# Substitutions in a minibinder against a PucR family regulator

The target is a PucR family transcriptional regulator from Actinomycetes, possibly a single domain of it.

Target sequence: MQQPLTVIVGAATLWVWLPGPAAPDTGPLSRLLDPLPGVRIAVGPPARGREGFRRSHLAALTTQRMLARLRSPRRVAGFDDVQLSSLISQDVEQADEFVKTTLGDLATASPELRHAVLTYIQAQCNTTRAAGRLYTHRNTLLRQLDRADQLLPKPLEDNTVKVAVALDLLQWRGSD

Starting binder: MDKEVIEYFKDVLEKFLNGEIDEEEFFSQAFWLREVLEETKETIAIIISPGDGSIEEALKLAKKIIELIEK

Backbone model:
């Protein structure tokens, strides 16, 4: 019989361990928070055994600290969402330099343009799929991608991974 | 479990998670968890940071999260 372990920590923080292996989807979790302003949820990855019990909790703590430190508008985040940004952000100056050199003028472009580029990459560089997720016409997205290429120091298709990482990092640090 | 037992368990758990005591010491003091942690099943840790919400609201939220996972 598997029941969740729940521990009240401090004034009102709650530590929970759920049976795995399925991590909850962030979409439905966000909707649960609609009537509960101020509540944040940090989700660790599923992990096995005694060390996994500890490791999943440590990952959730890392996620929580990222949400709090950055005053992120994200109320629900998993460790996978923050893992790369957490590793890169260990040195703030080097992270800032990485963003600047990778994105060039795209770093200071409109949040709409940056969001379109990141969405495109996350859609496996499929313009029809990305335009659908953005609720925009495919031709609009194509023009945005052309504009982004003009702002980038290297063509997007030749530097896709770094661009995606830099744009993701900006989401954690900026007003996006 | 009464409030004093819950507070004692919380202290032991925090020491284990922080690495202040090892697994043997932890399970010596929290033997009821051995069944859960000795299985090969995976667990997912979640931290809920209530804003103005009560602990009761946080517990209701945890129950709803479990329901989502089971779907």

All structures here are computed, and every statement about binding is a prediction drawn from the modelled interface, not a measurement.

## A45→Q/I46→V/G51→M/L68→W

Q: How does this variant compare with the reference, the best binder so far, which at this point is the starting design?

A: The modelled interface deteriorates, so the reference stays. The variant has no reliable placement on the target. In the reference, A45 and I46 lie on a binder strand that pairs with the target's backbone, with A45 fitted against target W17, S56 and H57. Glutamine may crowd that spot, but the other substitutions could also be responsible.

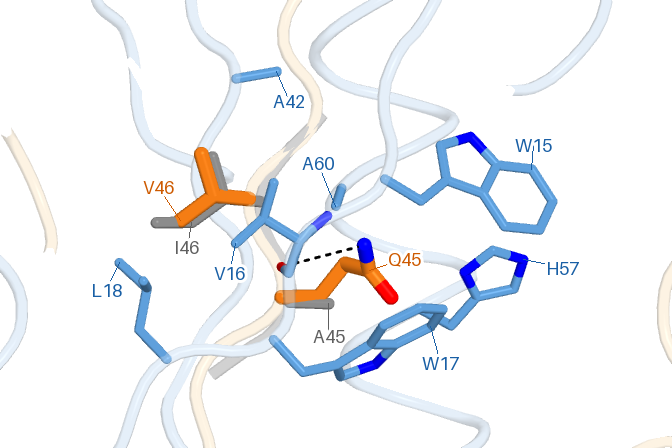
A45→Q and I46→V near target V16, W17 and H57, with old side chains gray, new ones orange and target residues blue. Here and below, any dashes link polar atoms that lie close in one sampled model; a bond that most other predictions lack is treated as absent in the text.

## T43→I/I46→T/P50→Y

Q: What comes of changing the binder's strand and the loop after it?

A: The modelled interface improves, and this variant becomes the reference. I43 keeps its backbone hydrogen bond to target A47 and adds hydrophobic contact with target W17. T46 stays paired with target V16. Where P50 met only target A12, Y50 also lies against T13 and L14 and hydrogen-bonds to the backbone of A11 and A12. Unlike proline, tyrosine has a backbone NH to donate, which may help extend the pairing.

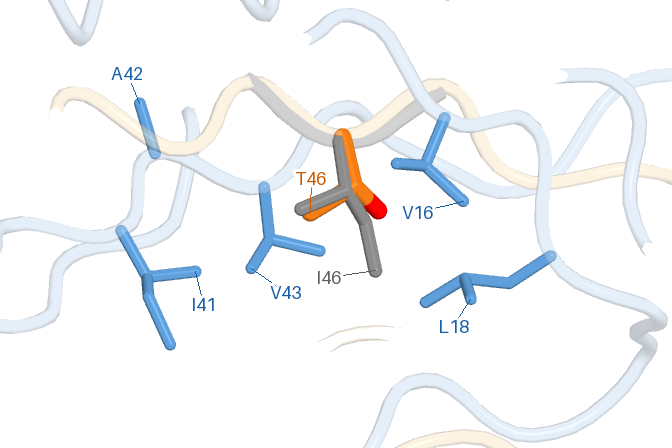
I46→T beside target V16, L18 and V43.

## E38→Q/E42→D/I65→K

Q: How does the binder respond to this rearrangement of charges?

A: It is far less likely to bind, by the model, and the variant is dropped. No dependable complex emerges. In the reference, E38 has no steady partner, E42 forms a salt bridge with target R48, and I65 rests on target L18 and L29. Placing a charged lysine against those leucines is a plausible cause, though it is not tested alone.

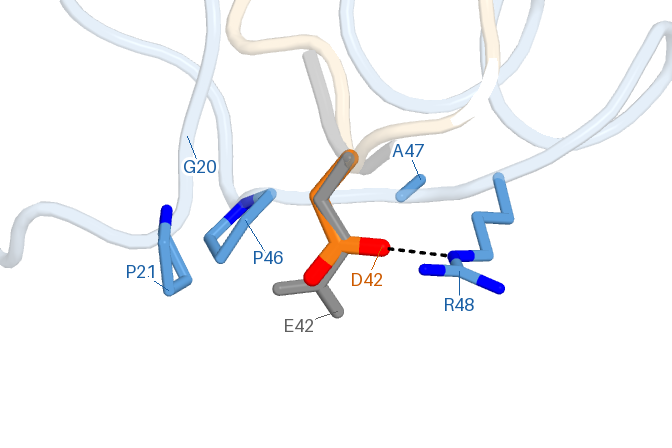
E42→D near target G20, P21 and R48.

## L37→I/I47→L/I48→R

Q: What happens with swaps between leucine and isoleucine, plus an arginine in the strand?

A: The set is predicted to be severely damaging and is not kept. The model cannot position this binder with confidence. Reference L37 touches target F53, I47 sits among target W15, A60, L61 and Q64, and I48 pairs with target L14. Isoleucine's branched side chain favors strands, so losing it at both 47 and 48 may unsettle the pairing, while arginine brings charge to a hydrophobic spot.

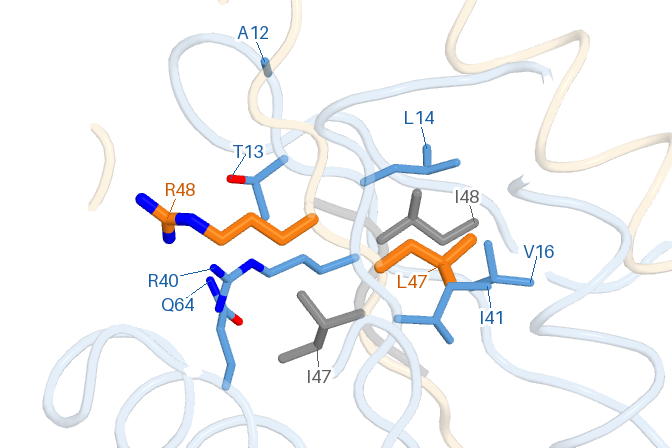
I47→L and I48→R near target L14, V16 and I41.

## K10→R/L13→Y/S49→D

Q: How do these substitutions in the binder's first helix and strand fare?

A: They are predicted to be advantageous and are carried forward. R10 gives up target V9 but hydrogen-bonds to the backbone of target I8. Y13 keeps leucine's contacts with target W15, W17 and F53 and now reaches target H57, with a hydrogen bond in this model. D49 retains serine's bond to target Q64 and adds one to target T13. Each new side chain finds a polar partner, so the gain may be shared.

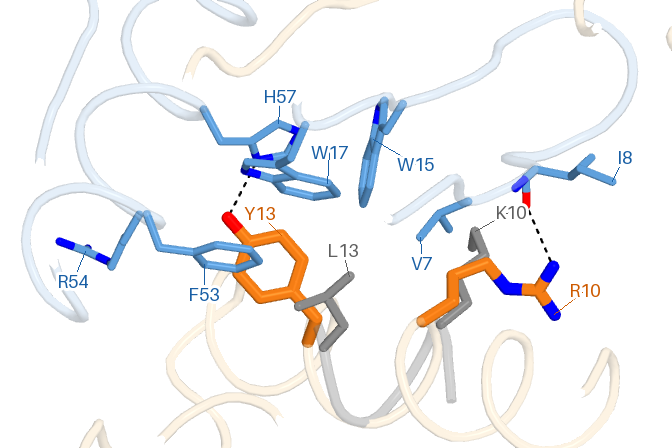
L13→Y and K10→R by target I8, W15, W17, F53 and H57.

## M1→Q/L33→F/A45→G

Q: What follows from a new first residue, an added ring and a glycine in the strand?

A: Binding becomes more likely, by the model, making this the new reference. F33 spans target L5 and F53, where leucine reached only F53, and binder F26 and F27 now meet that target ring too. G45 loses alanine's packing but keeps backbone bonds to target G44 and S56. Q1 loses methionine's contact with target L5. The aromatic cluster may outweigh these losses, or glycine may let the strand sit closer.

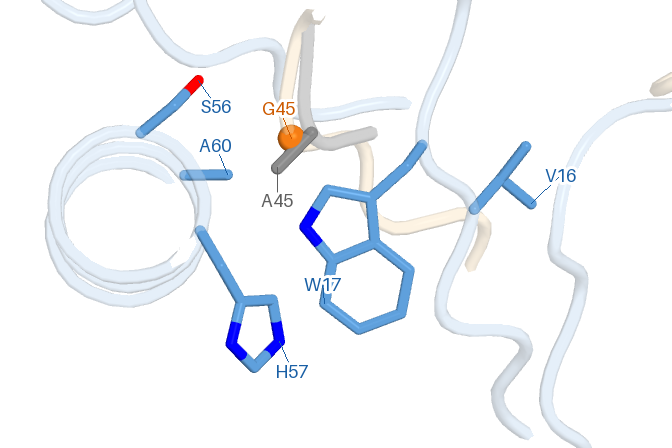
A45→G beside target W17, S56 and H57.

## L37→V/I66→V/L68→F

Q: What is the effect of resizing these hydrophobic side chains?

A: The modelled interface deteriorates, and the reference is unchanged. V37 still meets target R50 and F53. The shorter V66 keeps target P4 and P19 but no longer reaches L18, while F68 adds target P24 to its contact with P28. Farther away, binder R10 and Y13 lose their hydrogen bonds, which suggests a shift in the overall fit.

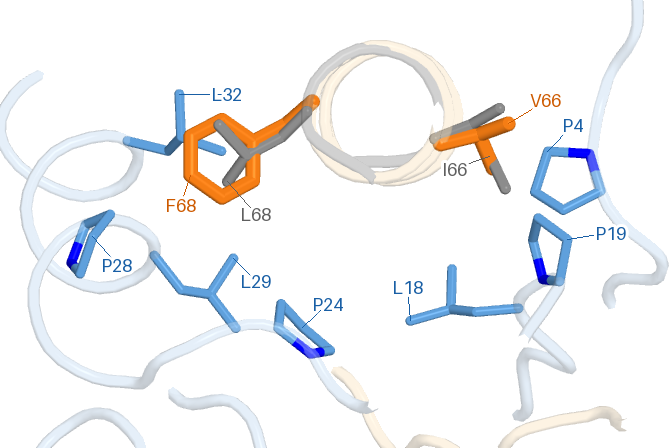
I66→V and L68→F near target P4, L18, P24 and P28.

## F26→K/I47→V/A58→V

Q: Where does a lysine in the second helix, together with these valines, leave the binder?

A: Less likely to bind, by the model, so the reference stands. V47 and V58 keep the same target partners as the residues they replace. K26, however, makes no steady contact where phenylalanine lay against target F53, and binder F9 loses target L5 and V7. Thinning the aromatic cluster is a reasonable explanation.

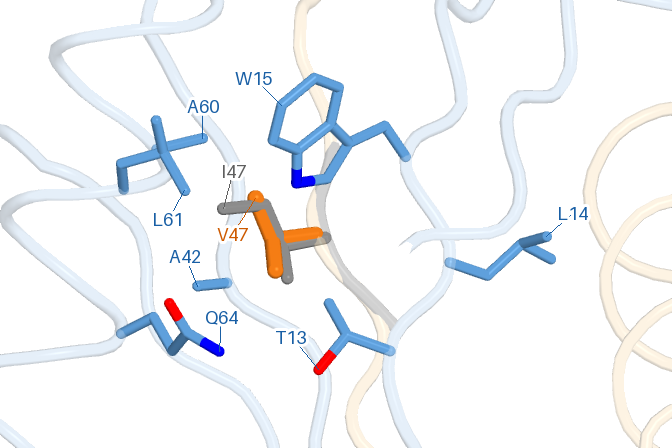
I47→V among target W15, A60, L61 and Q64.

## F16→V/V36→F/I47→H/G51→L

Q: How does the interface take these substitutions scattered along the binder?

A: It deteriorates sharply in the model, and none is retained. V16 only grazes target R54, whereas phenylalanine covered F53 and R54. F36 makes little contact, and L51 gains a backbone bond to target G38. H47 keeps isoleucine's partners and adds target T13, but its polar ring may suit the largely hydrophobic site poorly. Added contacts need not be favorable ones.

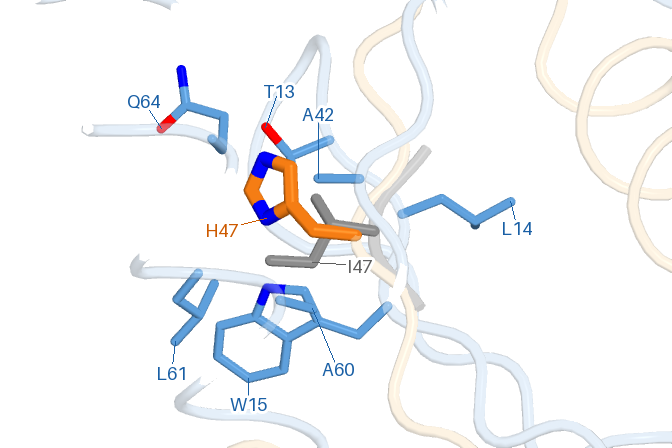
I47→H among target T13, W15, A60 and L61.

## Y13→Q/F27→V/I43→V

Q: What do smaller side chains at these positions do?

A: They are predicted to be damaging, so the reference holds. V43 preserves isoleucine's contacts. Q13 loses tyrosine's whole set of target partners, W15, W17, F53 and H57, and V27 loses target R50 and F53. The missing rings are the likelier cause, since broad, flat side chains suit this aromatic surface.

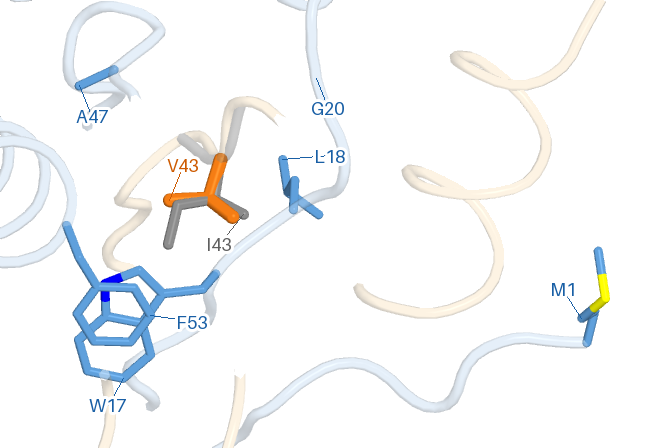
I43→V next to target W17, A47 and F53.

## Q1→Y/K41→Y

Q: What happens when tyrosines go into the binder's loops?

A: The variant is much less likely to bind, by the model, and is set aside. Both original residues only brush the target. Y1 now lies against target L5 and Y41 against target M1, while binder F27 loses target F53. These modest changes do not explain so large a decline.

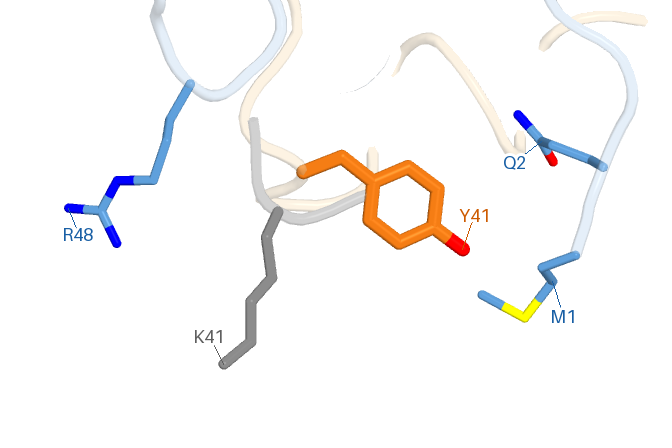
K41→Y near target M1, Q2 and R48.

## E35→R/E42→N/I65→V/E70→N

Q: What results from replacing these glutamates and trimming the binder's I65?

A: The modelled interface improves, and all these substitutions enter the reference. N42 keeps its backbone bond to target G20 but sheds packing against target P21, A47 and R48. V65 still meets target L18 and L29, so unlike the earlier lysine it keeps this spot hydrophobic. R35 has no steady partner, and N70 only skims the target. The contacts give no clear reason for the gain.

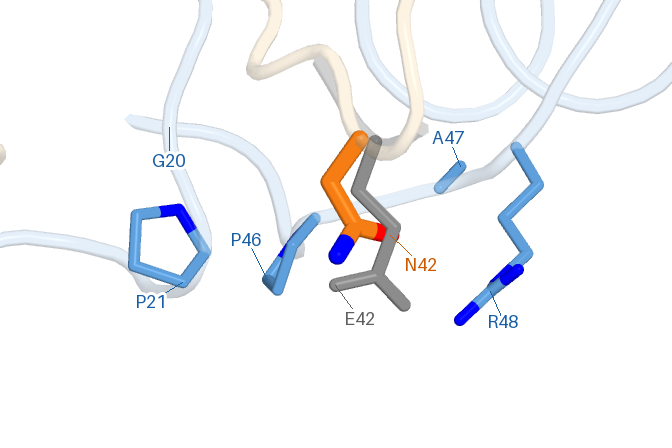
E42→N beside target G20, P21 and R48.

## F16→L/F27→L/F33→W/D49→L

Q: How does the binder fare with different residues at these aromatic positions and a leucine at 49?

A: The combination is predicted to be highly damaging and is discarded. There is no trustworthy bound structure to inspect. In the reference, the phenylalanines collectively cover target L5, R50, F53 and R54. D49 hydrogen-bonds to target T13 and Q64, which a leucine side chain cannot do. Disruption of either region could account for the result.

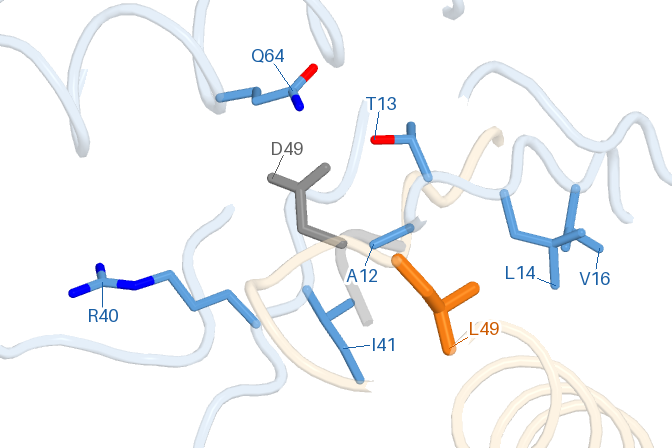
D49→L near target T13, R40 and Q64.

## F9→Y/F27→I/L37→V

Q: What does a hydroxyl at position 9 do alongside these branched residues?

A: The modelled interface deteriorates greatly, leaving the reference in place. F9 lay across target L5, V7 and W17, but Y9 has only slight contact with V7. I27 and V37 both lose target R50 and F53. Because V37 held those contacts in an earlier variant, its retreat here probably depends on the accompanying substitutions.

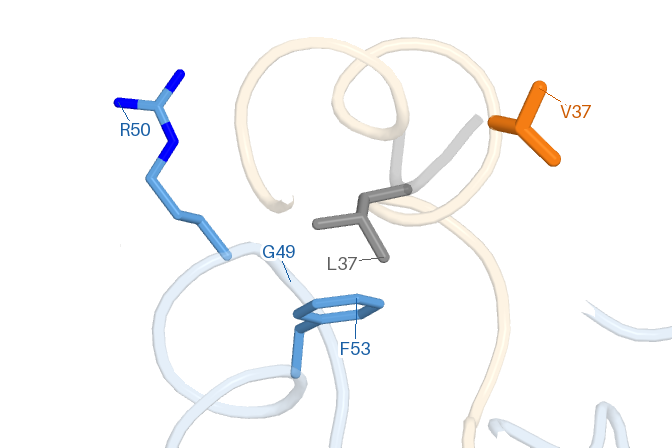
L37→V facing target G49, R50 and F53.

## Y13→V/L59→I

Q: What about valine in the binder's first helix and isoleucine in its last?

A: Binding is far less likely, by the model, so neither is kept. V13 touches target V7 and W15 but cannot reach W17, F53 or H57 as tyrosine does. I59 loses target T6 and only grazes L14. Together with the glutamine variant, this suggests that position 13 needs a large ring, though I59 may contribute.

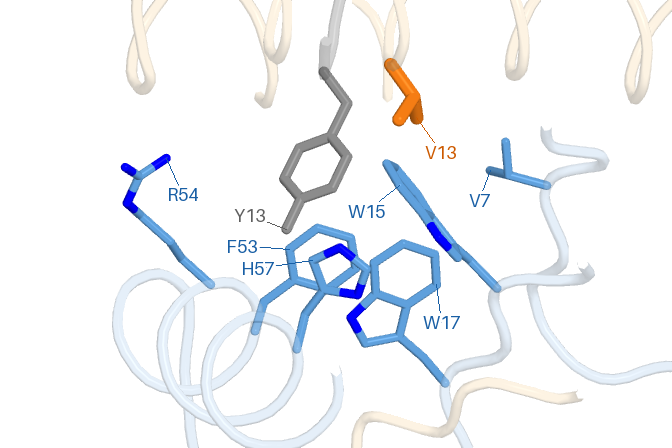
Y13→V near target V7, W15, W17, F53 and H57.

## I6→A/L68→V

Q: What comes of shortening a side chain near each end of the binder?

A: The pair is predicted to be advantageous and forms the new reference. A6 largely gives up isoleucine's contact with target V7. V68 keeps target P28 and L29 and exchanges P24 for L32. Elsewhere, binder W32 gains target L5, and binder T40 gains target M1 and P19. Less bulk may let the binder settle differently, although neither substitution is isolated.

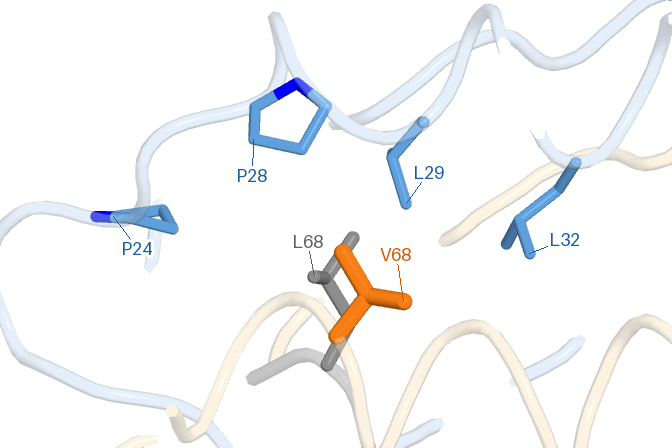
L68→V against target P24, P28, L29 and L32.

## F27→Y/I44→M/V68→L

Q: How do a tyrosine, a methionine and the return of leucine at 68 affect the binder?

A: The modelled interface deteriorates markedly, and the reference remains. Y27 hydrogen-bonds to the backbone of target R50 but loses F53. M44 stays paired with target L18, yet its side chain leaves L18 and P24 for A22, A23 and V43. L68 trades target L32 back for P24. Weaker hydrophobic packing at 27 and 44 may outweigh the new bond.

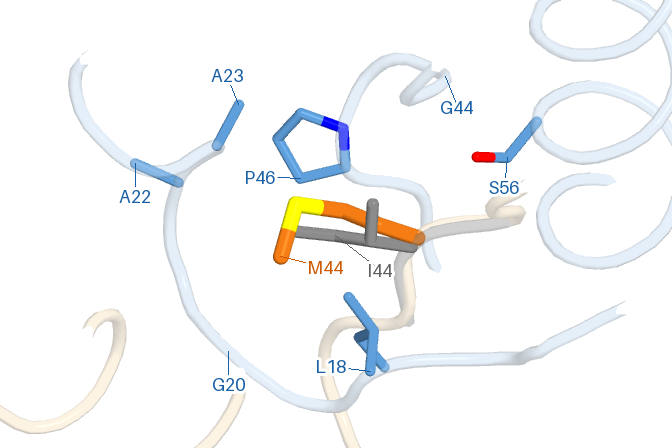
I44→M near target L18, G20, A22 and P46.

## The overall best design

The best design is the reference formed by I6→A/L68→V, which the model rates far more likely to bind than the start. It also carries T43→I/I46→T/P50→Y, K10→R/L13→Y/S49→D, M1→Q/L33→F/A45→G and E35→R/E42→N/I65→V/E70→N.

Final binder: QDKEVAEYFRDVYEKFLNGEIDEEEFFSQAFWFRRVLEETKNIIGTIIDYGDGSIEEALKLAKKVIEVINK

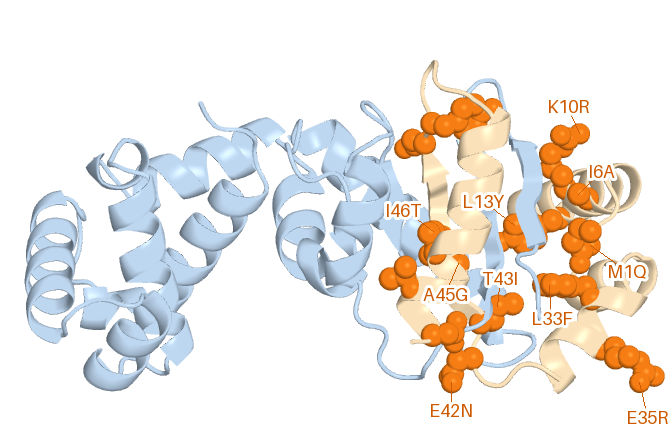
The final complex, with the target pale blue, the binder pale orange and side chains that differ from the start as orange spheres.

## What this target wants

Substitutions always come in groups here, so preferences at single positions are inferences.

The predictions favor a binder strand, roughly positions 43 to 49, that pairs with the target's backbone on both sides, along L14 to L18 and R40 to A47. They favor isoleucine at 43, 44, 47 and 48, a tiny residue at 45, and a hydrogen-bonding side chain at 49 for target T13 and Q64. Tyrosine at 50 extends the contact.

Around target W15, W17 and F53, the model prefers binder Y13, phenylalanines at 9, 26, 27 and 33, and leucine at 37, with F16 against target R54. Every variant replacing F27 fares worse. On the binder's last helix, valines at 65 and 68 suit the target's leucine-rich surface, supported by L59 and I66.

The predictions argue against shrinking the aromatic side chains, adding bulk at 45 or 68, and placing polar or charged residues at 47, 48 or 65.